User: An exposed phenylalanine marks the site where an antibody Fv meets its target, a type II toxin-antitoxin system PemK/MazF family toxin from Carnobacterium.

Target: MSPKQDDILFVNLNPTKGYEQSGFRPVVVVSNDVYNSFSSIRIIAPITNTNREFPLNVKLSDSLETTGTVICQHLRAIDTEQREAVFKEELPVETLEKILAIVPNLF

Starting Fv: VH: EVQLVQSGPEVKKPGASIKVSCRASGYTFTNYDITWVRQAPGQGLEWMGWINAKKGEANSAQKFQGRVTMTTDTSTSTAYMEVRSLRSDDTAVYYCARLPGPNSPPDKKDYWGQGTLVTVSS VL: DIVMTQSPLSLPVTLGQPASISCRSSRGLENFDGINALNWFQQRPGQSPRRLIHNGSNRLSGVPDRFSGSGSRTDFTLKISRVEAEDVGVYYCMQYLNIRLTFGQGTKVEIK

Modelled complex:
Amino acid sequence: MSPKQDDILFVNLNPTKGYEQSGFRPVVVVSNDVYNSFSSIRIIAPITNTNREFPLNVKLSDSLETTGTVICQHLRAIDTEQREAVFKEELPVETLEKILAIVPNLF
Amino acid sequence: EVQLVQSGPEVKKPGASIKVSCRASGYTFTNYDITWVRQAPGQGLEWMGWINAKKGEANSAQKFQGRVTMTTDTSTSTAYMEVRSLRSDDTAVYYCARLPGPNSPPDKKDYWGQGTLVTVSS
Amino acid sequence: DIVMTQSPLSLPVTLGQPASISCRSSRGLENFDGINALNWFQQRPGQSPRRLIHNGSNRLSGVPDRFSGSGSRTDFTLKISRVEAEDVGVYYCMQYLNIRLTFGQGTKVEIK
């Protein structure tokens, strides 16, 4: 699998020990596809269903299977092959554009 | 109306293969995974795997890796599941289902095919 | 793989009486948002399964309120407050914490 910008993936971000471990987490690939073509590392933003409102959160469309909001300030670099990533769906273009408008303002 | 319609019942001999079809309608086929579950007579449900309909990427239970193949045909909105090297203990009703994801809204419901009885006997 | 263990496997019950089905997982089912990744399914005789409860405790639309789910981490319970004749069937818990799903063995509910 070769994840591309706008892919929603389900990934094993924080394997922990014991019965209190969290499982797989939905994320969005934010890194562009030129970069993605040269690396197995993806820059991702996680998706959450918590009730917190935050200006840098981008809500997913109700038409998607995945629900929640993208936490644009929680960018992480992950190796999607080592994290057992699986593809779920693609973001609508308008949602991706909102994310890409926010992320540069973090720098 | 979302529907999943499976191929009809089949009788196979040990060592043969079976390919069960699952035709989806009433939704955009590529937007959802298809899950395969089987149930031997008088037994419980057993998860076999799921396939992403857009990319055709499958994940199967370890027990079935190596002899189960899941595929899709997006042009006909149909998922397929093939079991090779059939044994008598593969006799079961095989279901396809569209199950909502873990973060789905509470009003999202699951949709199941009618089941396909596969009988493996000599 | 996460093992799901149900008890009892057979549950004869008198009409109008409560029923309680236990499901224990081999590891905790709370995900990254603190949500229990557990479904309950009902399979009536001769029918395909259907989901009753998601996220451990959330009833799907159209499921009677006599069904309730509770529990957390590794211990989960499905209750039917007053069993009706239409509730006969087999009930399954299923975890969806990671990419490989697993069902419990099932609990057969019968009217005695």

How do they fit together?

Model: That residue, target Phe24, lies against the light chain (LC), while the heavy chain (HC) covers the target's Glu65 loop and Phe87 strand. Antibody residues carry HC or LC, and numbering is sequential along each chain. All structures and binding effects here come from computation, not experiment. Each step is compared with the reference, the best design so far.

User: What does LC p.Ile99Met do in CDR-L3?

Model: It is predicted to bind far more weakly. Isoleucine rests against target Phe10, Phe24 and Val86, whereas methionine keeps only Phe10. New contacts elsewhere do not compensate, suggesting that this hydrophobic patch suits a compact, branched side chain.

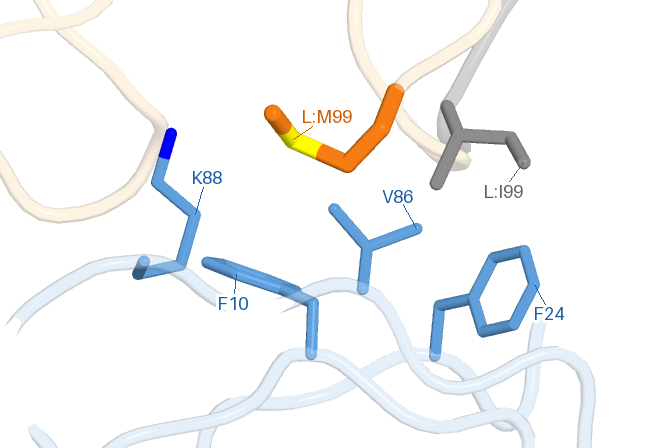
LC p.Ile99Met, with the old side chain gray, the new one orange, and target Phe10, Phe24, Val86 and Lys88 blue. Each close-up shows one of several predicted models, with close polar atoms joined by dashes; a bond that most other predictions lack is treated as absent in the text.

User: And LC p.Asn31Gln in CDR-L1?

Model: This is a large predicted loss. Asparagine only grazes target Ser22, and the glutamine variant cannot be placed reliably, so the contacts leave the cause open.

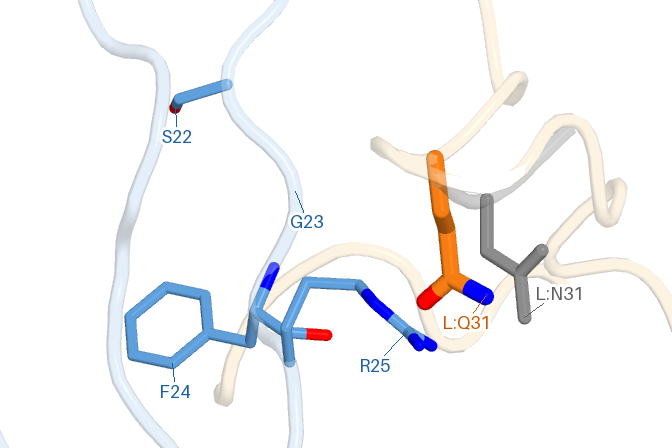
LC p.Asn31Gln beside target Ser22 through Arg25.

User: How does LC p.Asn98Leu fare in CDR-L3?

Model: It ranks worse. Both side chains lie against target Phe24, and LC Glu30 even gains a hydrogen bond to target Gln21. The contacts do not explain the decline.

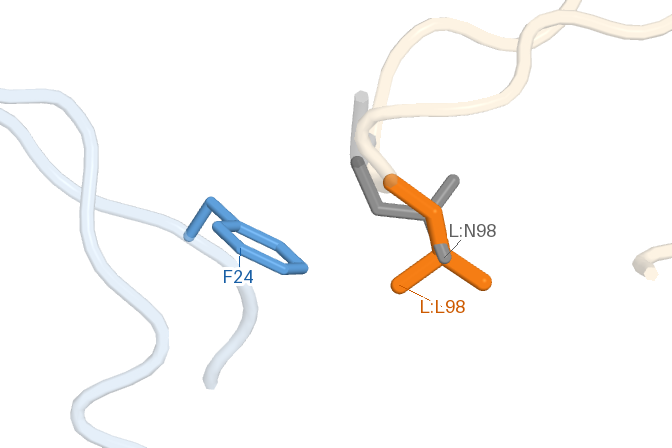
LC p.Asn98Leu beside target Phe24.

User: What about HC p.Asp33Tyr in CDR-H1?

Model: The mutation is expected to reduce affinity. Aspartate forms a salt bridge with target Lys88, though it sits near the like-charged Glu65. Tyrosine instead contacts target Val86 and Lys88 and hydrogen-bonds to the Phe87 backbone. The charge pair appears to be worth more.

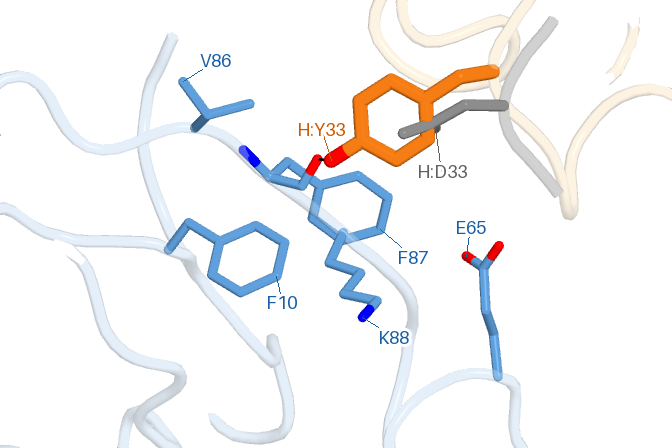
HC p.Asp33Tyr with target Glu65, Val86, Phe87 and Lys88.

User: And HC p.Asn52Lys in CDR-H2?

Model: It ranks far worse. Asparagine leans on target Phe87 and hydrogen-bonds to the backbone of Phe87 and Lys88. The variant's placement is uncertain, but a long, charged lysine probably cannot reproduce those bonds.

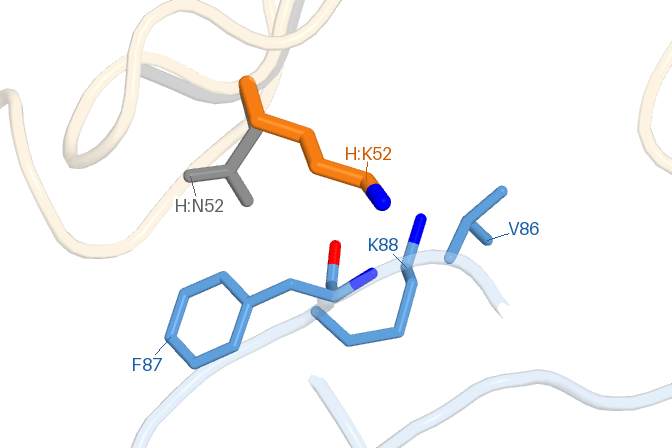
HC p.Asn52Lys overlaid on the earlier design's pose, with target Val86, Phe87 and Lys88.

User: What follows from HC p.Glu57Arg in the same loop?

Model: The predicted effect is strongly negative. Glutamate only skims target Met1 and Phe87. With no dependable model of the arginine complex, it is unclear whether charge or size is responsible.

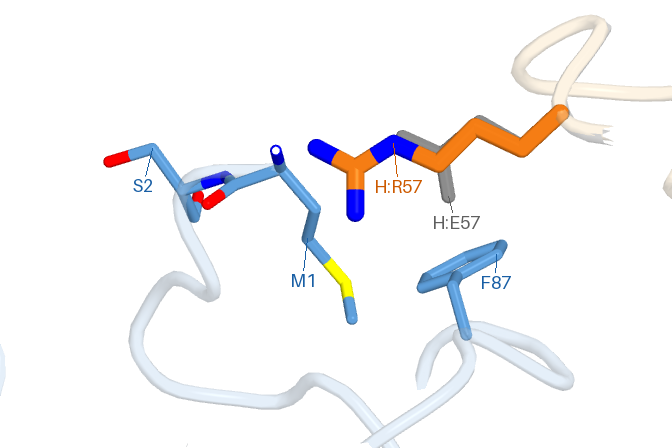
HC p.Glu57Arg overlaid on the earlier design's pose, with target Met1, Ser2 and Phe87.

User: How about LC p.Asn31His?

Model: It is predicted to bind much more weakly. Asparagine's light touch on target Ser22 gives way to an uncertain arrangement. Histidine and glutamine are both larger, so space or loop shape may be limiting.

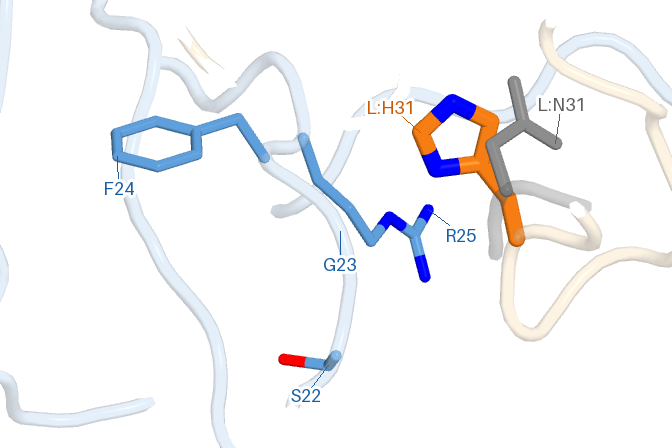
LC p.Asn31His beside target Ser22 through Arg25.

User: What does HC p.Ser104Asp do in CDR-H3?

Model: It brings a large predicted loss. Serine brushes target Glu65 and Thr67. No trustworthy pose emerges for aspartate, though repulsion from that glutamate is plausible.

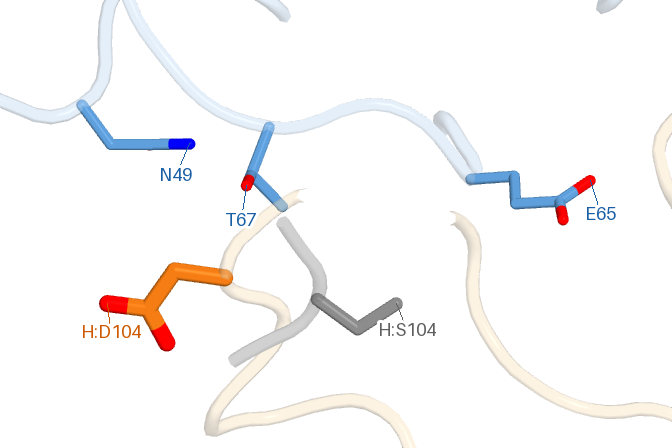
HC p.Ser104Asp with target Asn49, Glu65 and Thr67.

User: And HC p.Lys55Arg in CDR-H2?

Model: It is predicted to bind more tightly and becomes the reference. Arginine keeps lysine's salt bridge to target Asp7 and its contact with Phe87, and adds a bridge to Glu90. Its broad guanidinium group seems suited to spanning these acids.

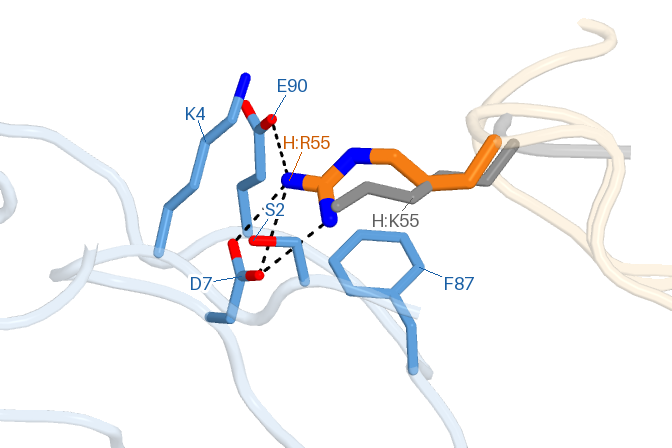
HC p.Lys55Arg with target Asp7, Phe87 and Glu90.

User: What happens with HC p.Asn103Gln in CDR-H3?

Model: This step is expected to enhance affinity, and it joins HC Arg55 in the reference. Asparagine hydrogen-bonds to target Asn49 and, through its backbone, to Thr67. Glutamine instead lies against target Pro26 and Asn49, bonding to the Thr67 backbone through both its backbone and its side chain. The extra methylene probably supplies the reach.

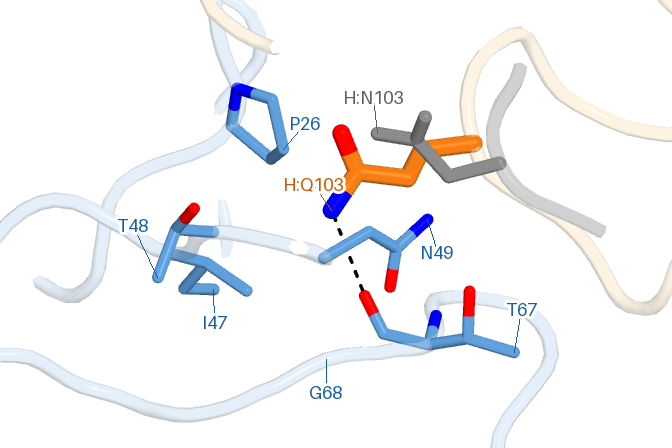
HC p.Asn103Gln with target Pro26, Asn49 and Thr67.

User: What about LC p.Phe32Glu in CDR-L1?

Model: It ranks far worse. In the current reference, phenylalanine nestles against target Leu13, Gly23, Phe24 and Arg25. Glutamate retains only Arg25, without a salt bridge, so lost nonpolar packing is the likely cost.

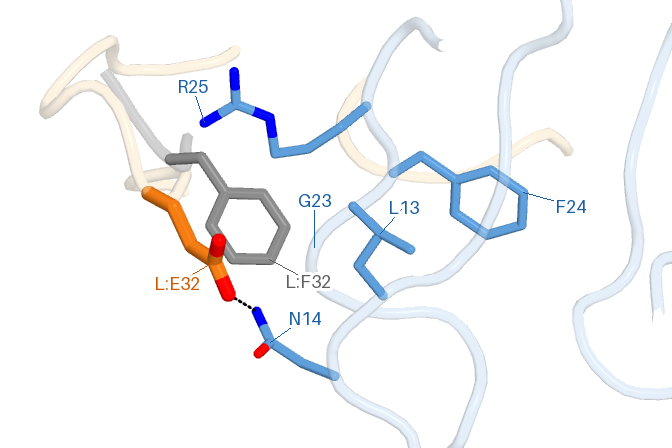
LC p.Phe32Glu with target Leu13, Gly23, Phe24 and Arg25.

User: And LC p.Phe32Tyr?

Model: The predicted effect is negative, though milder than with glutamate. Tyrosine also keeps only target Arg25. Its ring may preserve some fit, while the hydroxyl perhaps shifts it away from phenylalanine's other partners.

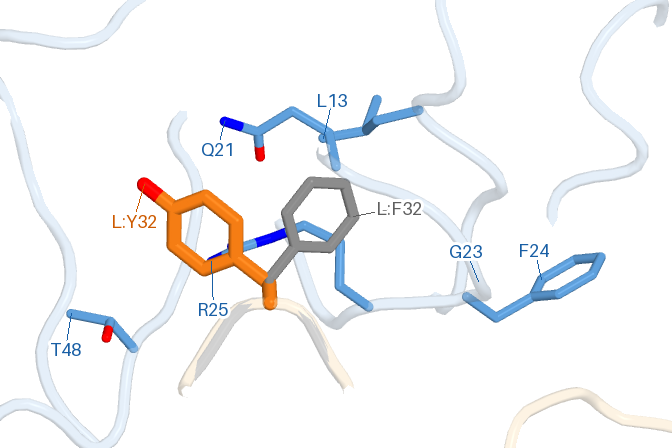
LC p.Phe32Tyr with target Leu13, Gly23, Phe24 and Arg25.

User: How does HC p.Asn52Ser fare?

Model: It is expected to reduce affinity sharply. Serine hardly reaches target Phe87 and loses the bonds to the Phe87 and Lys88 backbone, while HC Lys54 loses contact with target Glu90. Taken with the lysine result, this suggests that asparagine's length and amide both matter.

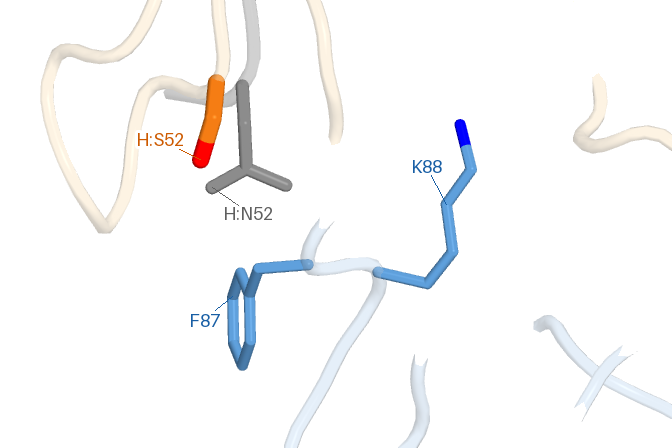
HC p.Asn52Ser beside target Phe87 and Lys88.

User: What does LC p.Arg27Leu do in CDR-L1?

Model: Predicted binding is about unchanged, and the reference keeps arginine. It only grazes target Glu20, Gln21 and Ser22, and leucine makes no lasting contact, so the position seems peripheral.

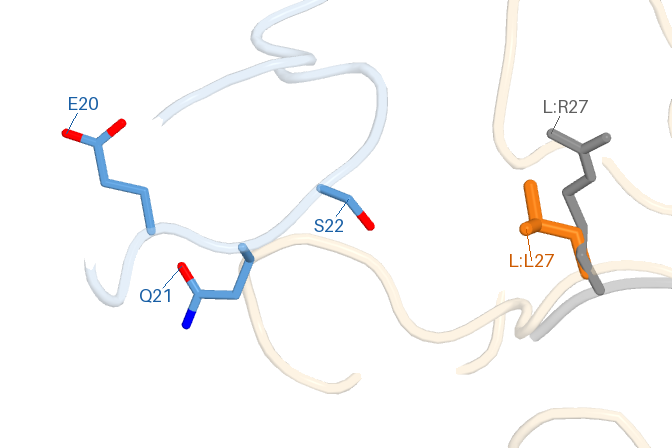
LC p.Arg27Leu with target Glu20, Gln21 and Ser22.

User: And LC p.Asn98Tyr?

Model: This is a predicted loss. Tyrosine keeps the contact with target Phe24 and adds Tyr19, so contacts alone give no explanation. Since leucine also ranks worse, the loop may prefer a small polar residue here.

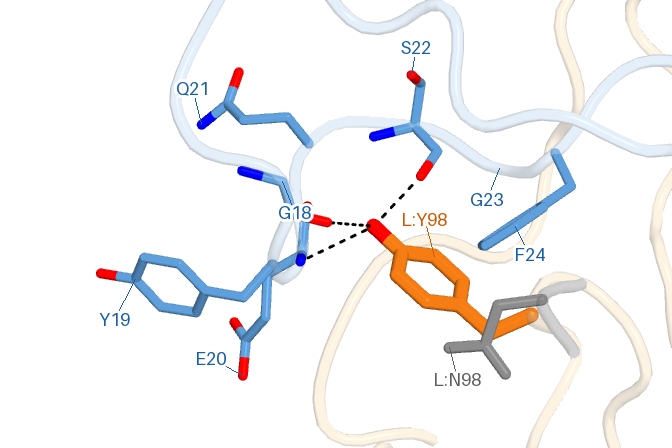
LC p.Asn98Tyr with target Gly18 through Phe24.

User: Which design is best overall?

Model: The one carrying HC p.Lys55Arg and HC p.Asn103Gln ranks far better than the start, with a confidently predicted interface.

Its sequence: VH: EVQLVQSGPEVKKPGASIKVSCRASGYTFTNYDITWVRQAPGQGLEWMGWINAKRGEANSAQKFQGRVTMTTDTSTSTAYMEVRSLRSDDTAVYYCARLPGPQSPPDKKDYWGQGTLVTVSS VL: DIVMTQSPLSLPVTLGQPASISCRSSRGLENFDGINALNWFQQRPGQSPRRLIHNGSNRLSGVPDRFSGSGSRTDFTLKISRVEAEDVGVYYCMQYLNIRLTFGQGTKVEIK

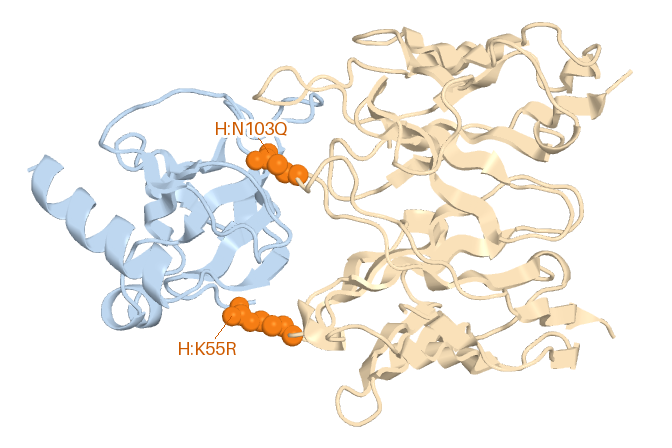
The final complex, with the target pale blue, the antibody pale orange and the mutated side chains as orange spheres.

User: What does this target want from a binder?

Model: The predictions favor closely fitted hydrophobic side chains around target Phe24: a branched LC Ile99 that also meets target Phe10 and Val86, and the plain aromatic ring of LC Phe32. They favor amides of matching length along exposed backbone, with HC Asn52 at target Phe87 and Lys88, and HC Gln103 at target Thr67. Complementary charges complete the fit, with HC Asp33 facing target Lys88 and HC Arg55 spanning target Asp7 and Glu90.

They disfavor larger residues at LC Asn31 and LC Asn98, added polarity at LC Phe32, an acid at HC Ser104, and arginine at HC Glu57. In these models, extra packing does not make up for giving away the salt bridge to target Lys88.